# Nanobody variants against a DUF427 domain-containing protein

Target, a DUF427 domain-containing protein: MKASWNGVVVAESDDTVLVEGNHYFPESALKREYFTFSNHKTMCPWKGQATYLSLLINGELNADAAWTYVDPKPEAEQIRGRVAFWKGVKVTE

Starting nanobody (VHH): QLQLVESGGGLVQAGGSMRLSCAASRNFNFPDAGWHRQAPGKQRELVAKIGPLGISYADSVKGRFTISRDNTKNTVYLQMNSLKVEDTAVYYCAAFDSSERKLYWGQGTQVTVSS

Backbone model:
Amino acid sequence: MKASWNGVVVAESDDTVLVEGNHYFPESALKREYFTFSNHKTMCPWKGQATYLSLLINGELNADAAWTYVDPKPEAEQIRGRVAFWKGVKVTE
Amino acid sequence: QLQLVESGGGLVQAGGSMRLSCAASRNFNFPDAGWHRQAPGKQRELVAKIGPLGISYADSVKGRFTISRDNTKNTVYLQMNSLKVEDTAVYYCAAFDSSERKLYWGQGTQVTVSS
């Protein structure tokens, strides 16, 4: 699986977990240079609190383009620390 | 208005070392900071970054360059060792303020590596 935005591959892994239609990449698969901090958080009733990351590529910002559950509820243990994408980030094989 | 001021650039012989500094004009609360460079005729490229996923380096500088930060001085550093002629460029400090969603740039400092 590859995650791409603005013509740039930001994550690539054969070891993704599919939950609710989202591919969750291992943190080690992320190209760290493209990520920047986000203050955004959301709550999922069964997964727990999601924290977000933004993408910053060639001076262009995609705010809150990625999320992770660093301390998920038990039912979501399989995605602990993994990263999923939305907001125009293309996930392909 | 945040201002970033680079210092430490200049002329150095190949194999030498140089330390760049980037001082912020105000409290440096931004968790993101980085160094970029632009060689003549080339696009600006990321050299080193401190971000939410830790520290990253361009492949061309790994093992030779070290980015660091002193929060008490609101300063980010780039230690450059084993310098090569190919490292000749203008070096820019950058910092991202996530609350303002704004990327700040320094004016750049020239690094010239002579053989």

The site centres on target residues R32 to F37, which run from a helix into a loop. Around them lie E27, L30 and N39, the strand residues L53, L56 and L61, and the loop residues A63 and D64. Numbering is sequential along each chain and follows no antibody scheme.

Every structure and binding outcome here is computed, and none is measured. Each design is compared with its parent, the best design up to that point.

1. Note on D32V: predicted binding goes down sharply. In the parent, this CDR1 aspartate lies against target T36 and F37, hydrogen-bonding to T36 and to the F37 backbone. With valine, the nanobody has no reliable placement on the target, probably because a hydrocarbon side chain cannot take over the carboxylate's bonds.

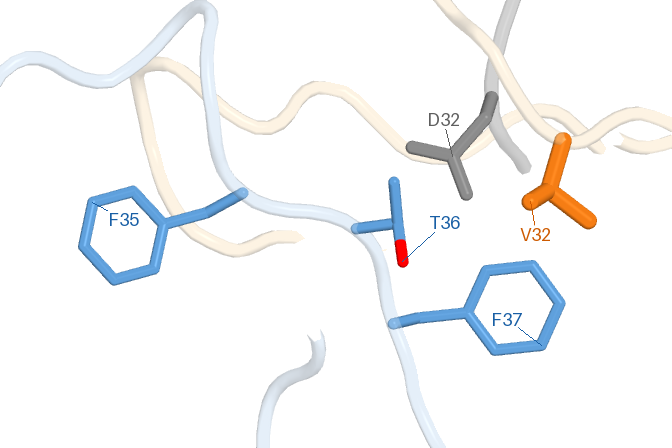
D32V beside target F35, T36 and F37, with the old side chain gray, the new one orange and target residues blue. Dashes in these pictures mark polar contacts in a single prediction; the text goes by what most predictions agree on, which may be fewer bonds.

2. Flagging P52L: probably much looser than the parent in the prediction. The CDR2 proline nestles against target F35, T36, F37 and L53, while the leucine design finds no convincing fit. Both residues are nonpolar, so the patch seems to need proline's compact shape or its constrained backbone.

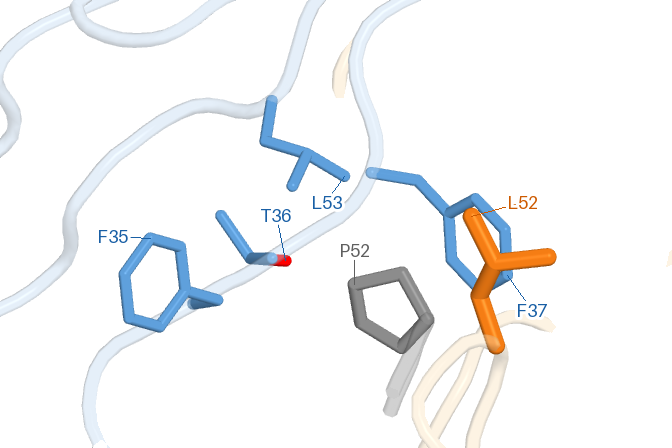
P52L laid onto the parent's pose, with target F35, T36, F37 and L53.

3. P31E, S99D and R101E vs. the parent: predicted stronger. CDR1 position 31 still rests on target F37. In CDR3, D99 hydrogen-bonds to target N39, which serine only grazes, and E101 trades a salt bridge with target D64 for contact with L61. Binder K49 loses its bond to the target E33 backbone. The new hydrogen bond may outweigh these losses, but no swap is tested alone. This design becomes the parent.

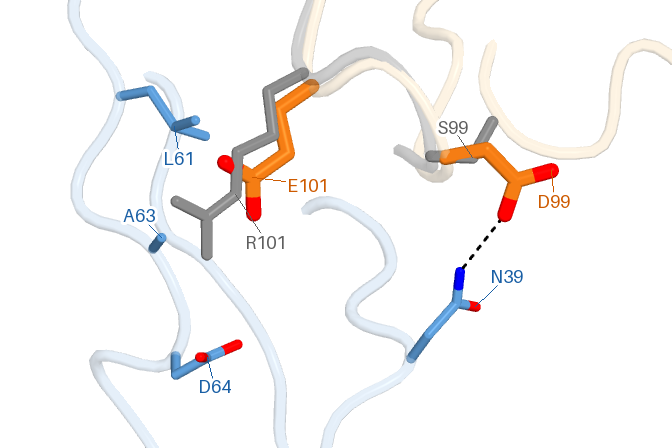
R101E and S99D with target N39, L61, A63 and D64.

4. Note on P52I, I55L and S56A: computed binding falls steeply. Within CDR2, I52 keeps proline's partners, L55 makes a backbone hydrogen bond to target R32 where isoleucine only brushes it, and A56 keeps a faint touch on target E33 but not R32. Binder E101 now sits near the like charge of target D64. These modest shifts do not readily explain so large a drop.

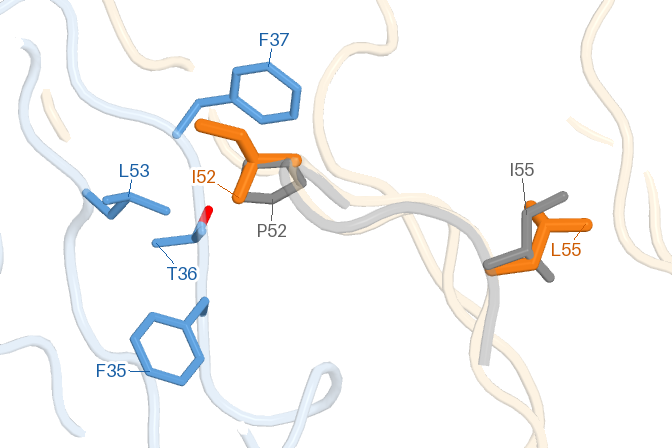
P52I and I55L with target F35, T36, F37 and L53.

5. Flagging L53E: expected to be far looser than the parent. The binder's CDR2 leucine sits among target E27, L30, R32 and F35, with a backbone hydrogen bond to R32. The glutamate design has no dependable bound arrangement. A negative charge plausibly fits badly between nonpolar side chains and the target's acidic E27.

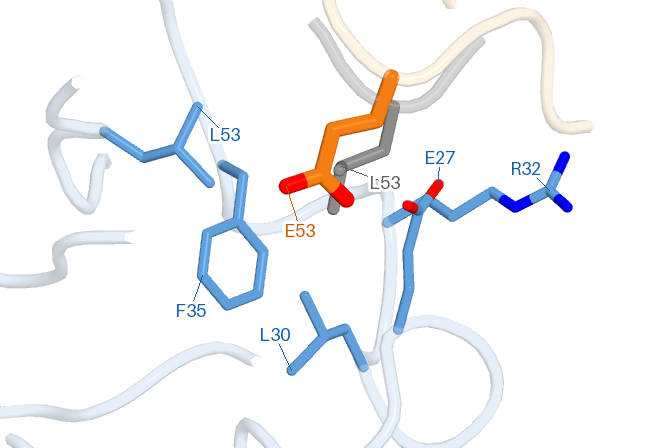
Binder L53E laid onto the parent's pose, with target E27, L30, R32, F35 and L53.

6. D32Y, K49R and P52N vs. the parent: much weaker as modelled, with no trustworthy placement. The parent's K49, in CDR2, leans on target E33 and hydrogen-bonds to the F35 backbone, while binder D32 and P52 meet target T36 and F37. All three swaps disturb the same stretch, so their effects cannot be separated.

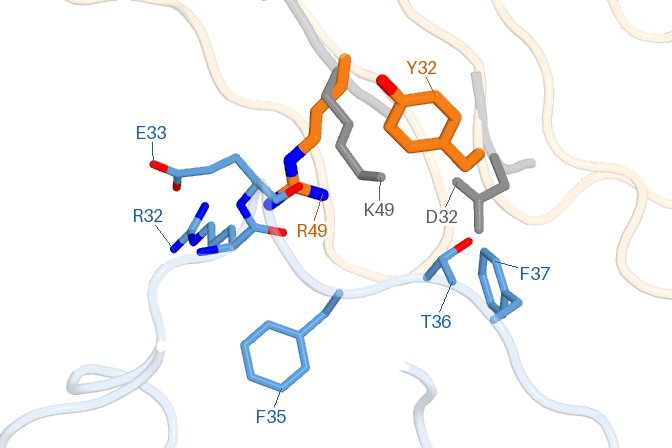
K49R and D32Y laid onto the parent's pose, with target R32, E33, F35, T36 and F37.

7. Note on K49Q: predicted binding drops a long way. Lysine's contacts with target E33 and the F35 backbone give way to an uncertain complex. Glutamine can donate hydrogen bonds but is shorter and neutral, which suggests that lysine's reach and its charged amino group matter here.

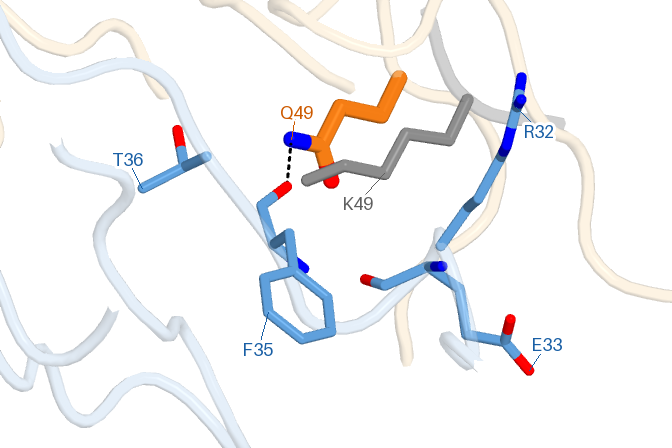
K49Q with target R32, E33, F35 and T36.

8. Flagging D32N, P52W and E101L: likely far looser, by the prediction. The parent residues cover target F35 to F37, L53 and L61, and their replacements cannot be placed with confidence. Asparagine removes the charge at 32 and tryptophan may crowd the proline's patch, though the blame cannot be divided among the three.

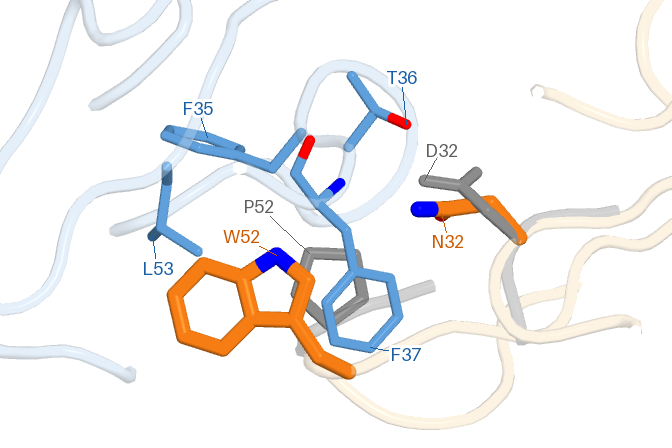
P52W and D32N laid onto the parent's pose, with target F35, T36, F37 and L53.

9. E31S, L53S and D99A vs. the parent: predicted much weaker. No clear binding mode emerges. Serine offers less surface to target F37 at position 31, and to target L30 and F35 at position 53, while alanine cannot keep the side-chain bond to target N39. Any of these losses could contribute.

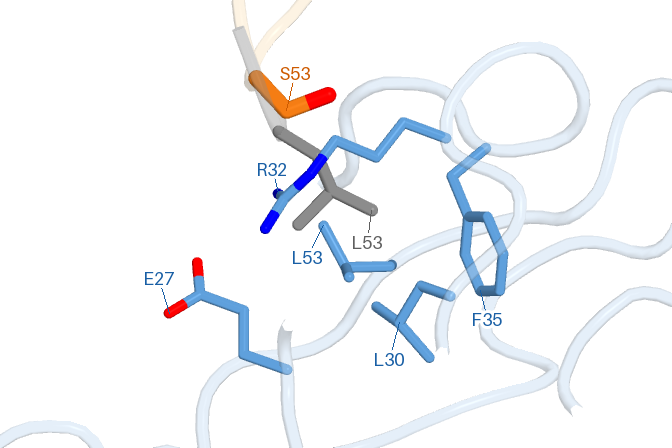
Binder L53S with target E27, L30, R32, F35 and L53.

10. Note on S98P: modelled binding goes up. The CDR3 serine contacts target F37 alone, and proline reaches both F37 and N39. Binder S56 settles against target R32, although framework L46 leaves target E33 and binder E101 approaches the acidic target D64. The ring probably adds packing and may steady the loop. The swap is carried forward.

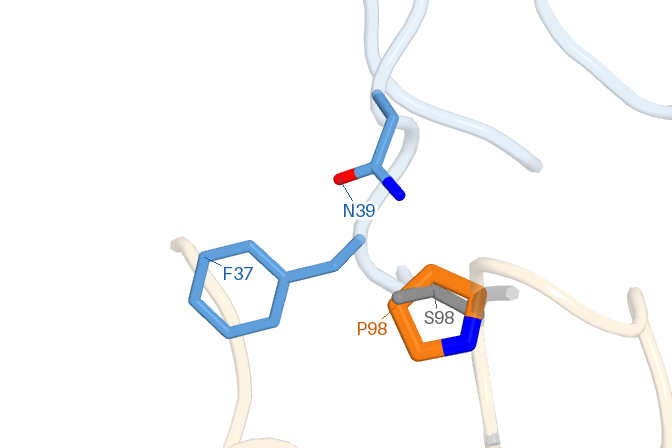
S98P with target F37 and N39.

11. Flagging D32P, G51F and F96N: computed to be much looser than the parent, with the binding orientation unresolved. Proline cannot supply aspartate's hydrogen bonds, phenylalanine adds bulk where the CDR2 glycine skims target F37, and asparagine removes the CDR3 ring that lies on target T36 and L61. Each is a plausible cost.

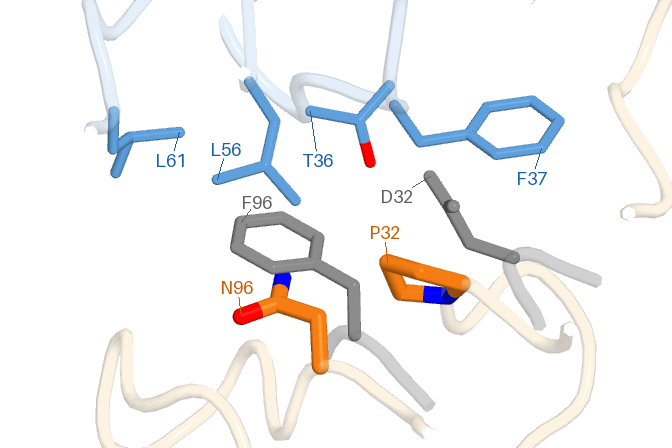
F96N and D32P laid onto the parent's pose, with target T36, F37, L56 and L61.

12. P52I, I55L and S56A vs. the parent, which now carries P98: again predicted far weaker. Positions 52 and 55 keep their contacts, position 56 shifts from target R32 to E33, and binder K49 regains its bond to the target E33 backbone. The contacts leave the loss unexplained, though design 2 makes removal of P52 a suspect.

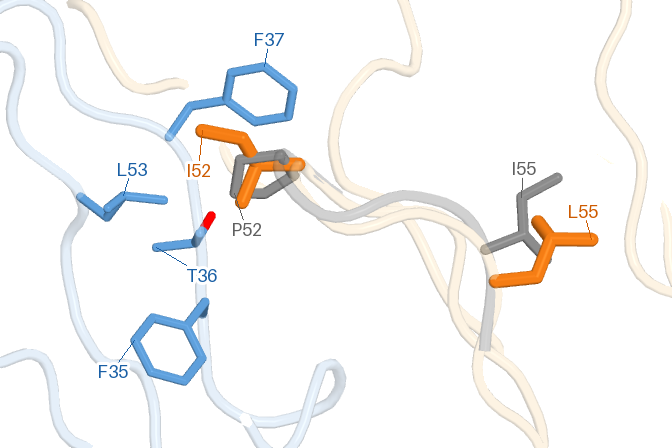
P52I and I55L beside target F35, T36, F37 and L53.

13. Note on E31P, P52I and P98V: expected binding goes down heavily. All three parent residues touch target F37, each from a different CDR, and the altered nanobody has no well-defined position. Losing the prolines at 52 and 98 may change both packing and loop shape around that ring.

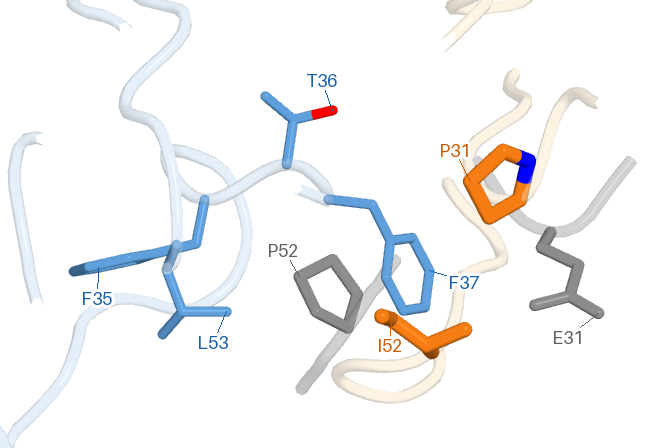
P52I and E31P laid onto the parent's pose, with target F35, T36, F37 and L53.

14. Flagging D32G, L53Y and P98Q: probably much looser, as modelled. G32 loses aspartate's hydrogen bonds and hardly reaches target F37, while Q98 keeps target F37 but drops N39. Y53 retains leucine's partners, adding target L53 and a backbone bond to R32. Binder K49 exchanges packing on target E33 for a bond to its backbone, and binder S56 loses its packing against target R32. The missing aspartate is a likely cause, given design 1.

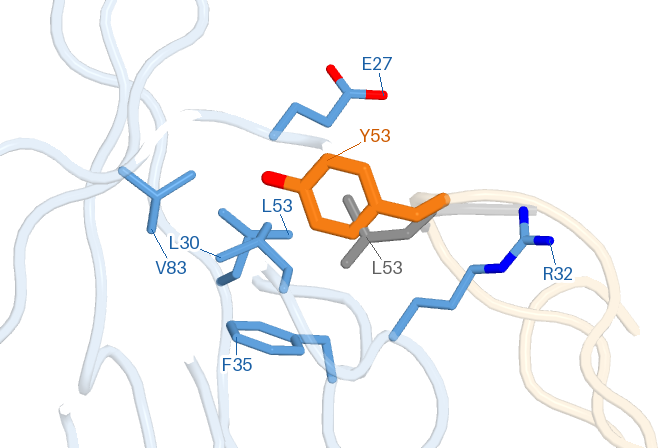
Binder L53Y with target E27, L30, R32, F35, L53 and V83.

15. E31W, F96Y and E101W vs. the parent: far weaker in the prediction. W31 loses target F37 and finds no stable partner. Y96 adds a hydrogen bond to target S54, and W101 replaces a charge repulsion with bonds to target S38 and D64 and packing on H40, A63 and D64. Binder L46 and L53 also gain contacts. However, binder D32 loses its bond to target T36 and its packing on F37, and binder K49 slips off target E33. The larger rings may gain at the edge by displacing the centre.

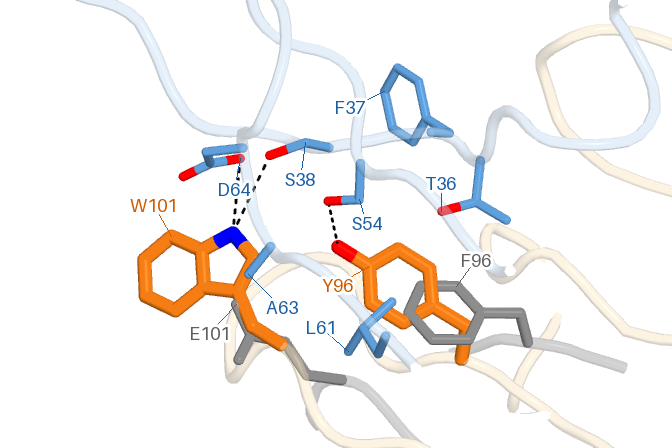
F96Y and E101W with target T36, F37, S38, S54, L61, A63 and D64.

16. Note on E31D, S56V and E101R: predicted binding rises. R101 turns the like-charge pairing with target D64 into a salt bridge and lies along L61 and A63. V56 covers target E33 as well as R32, binder K49 bonds to the target E33 backbone again, and D31 retains only a glancing contact with target F37. The charge match is an appealing explanation, but it is not isolated, and design 3 improves while losing it. All three swaps are kept.

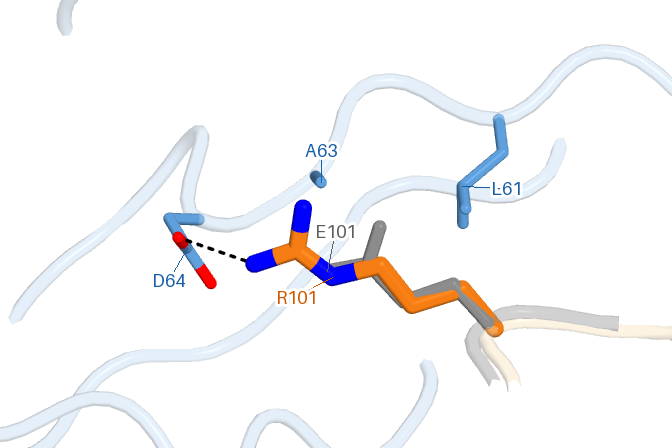
E101R with target L61, A63 and D64.

17. Flagging G51F, D99T and L103Y: expected to be much looser than the parent. There, G51 just skims target F37, D99 bonds to target N39, and CDR3 L103 meets target L56. The new design yields no credible complex. Crowding at 51 would also fit design 11, but other swaps accompany it both times.

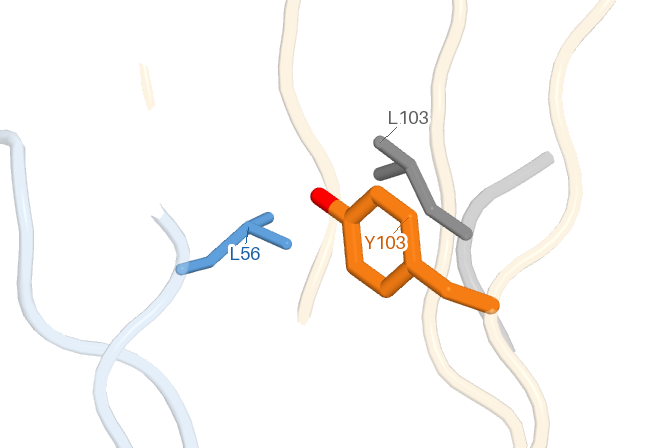
L103Y with target L56.

Design 16 ranks highest overall and is predicted to bind far better than the start, with a confidently modelled interface. It differs from the start by P31D, S56V, S98P and S99D.

Final sequence: QLQLVESGGGLVQAGGSMRLSCAASRNFNFDDAGWHRQAPGKQRELVAKIGPLGIVYADSVKGRFTISRDNTKNTVYLQMNSLKVEDTAVYYCAAFDPDERKLYWGQGTQVTVSS

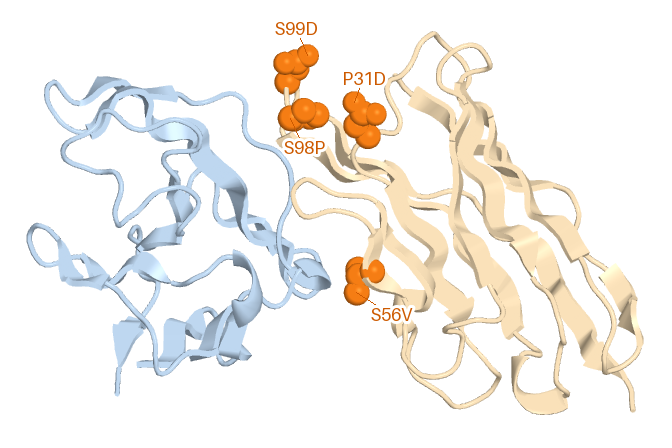
The whole final complex, with the target pale blue, the binder pale orange and side chains that differ from the start as orange spheres.

The predictions favor a binder that holds the target's R32 to F37 stretch through four positions, each sensitive to a single swap. These are an aspartate at 32 for target T36 and the F37 backbone, a lysine at 49 for the target E33 and F35 backbone, a compact proline at 52, and a nonpolar leucine at 53 against target L30 and F35. Proline at 98, beside target F37 and N39, gives the only gain traced to one swap.

With less certainty, because they arrive in groups, the predictions also favor valine at 56, aspartate at 99 facing target N39, and arginine at 101 facing target D64. Binder F96 and L103 cover target L61 and L56, though neither is varied alone. The changes to avoid are removing the carboxylate at 32, replacing K49 or P52, putting a negative charge at binder position 53, and probably adding bulk at 51. Every design that introduces a new aromatic side chain ranks far lower, always alongside other swaps, so extra contacts at the rim seem a poor trade for the central hydrogen bonds.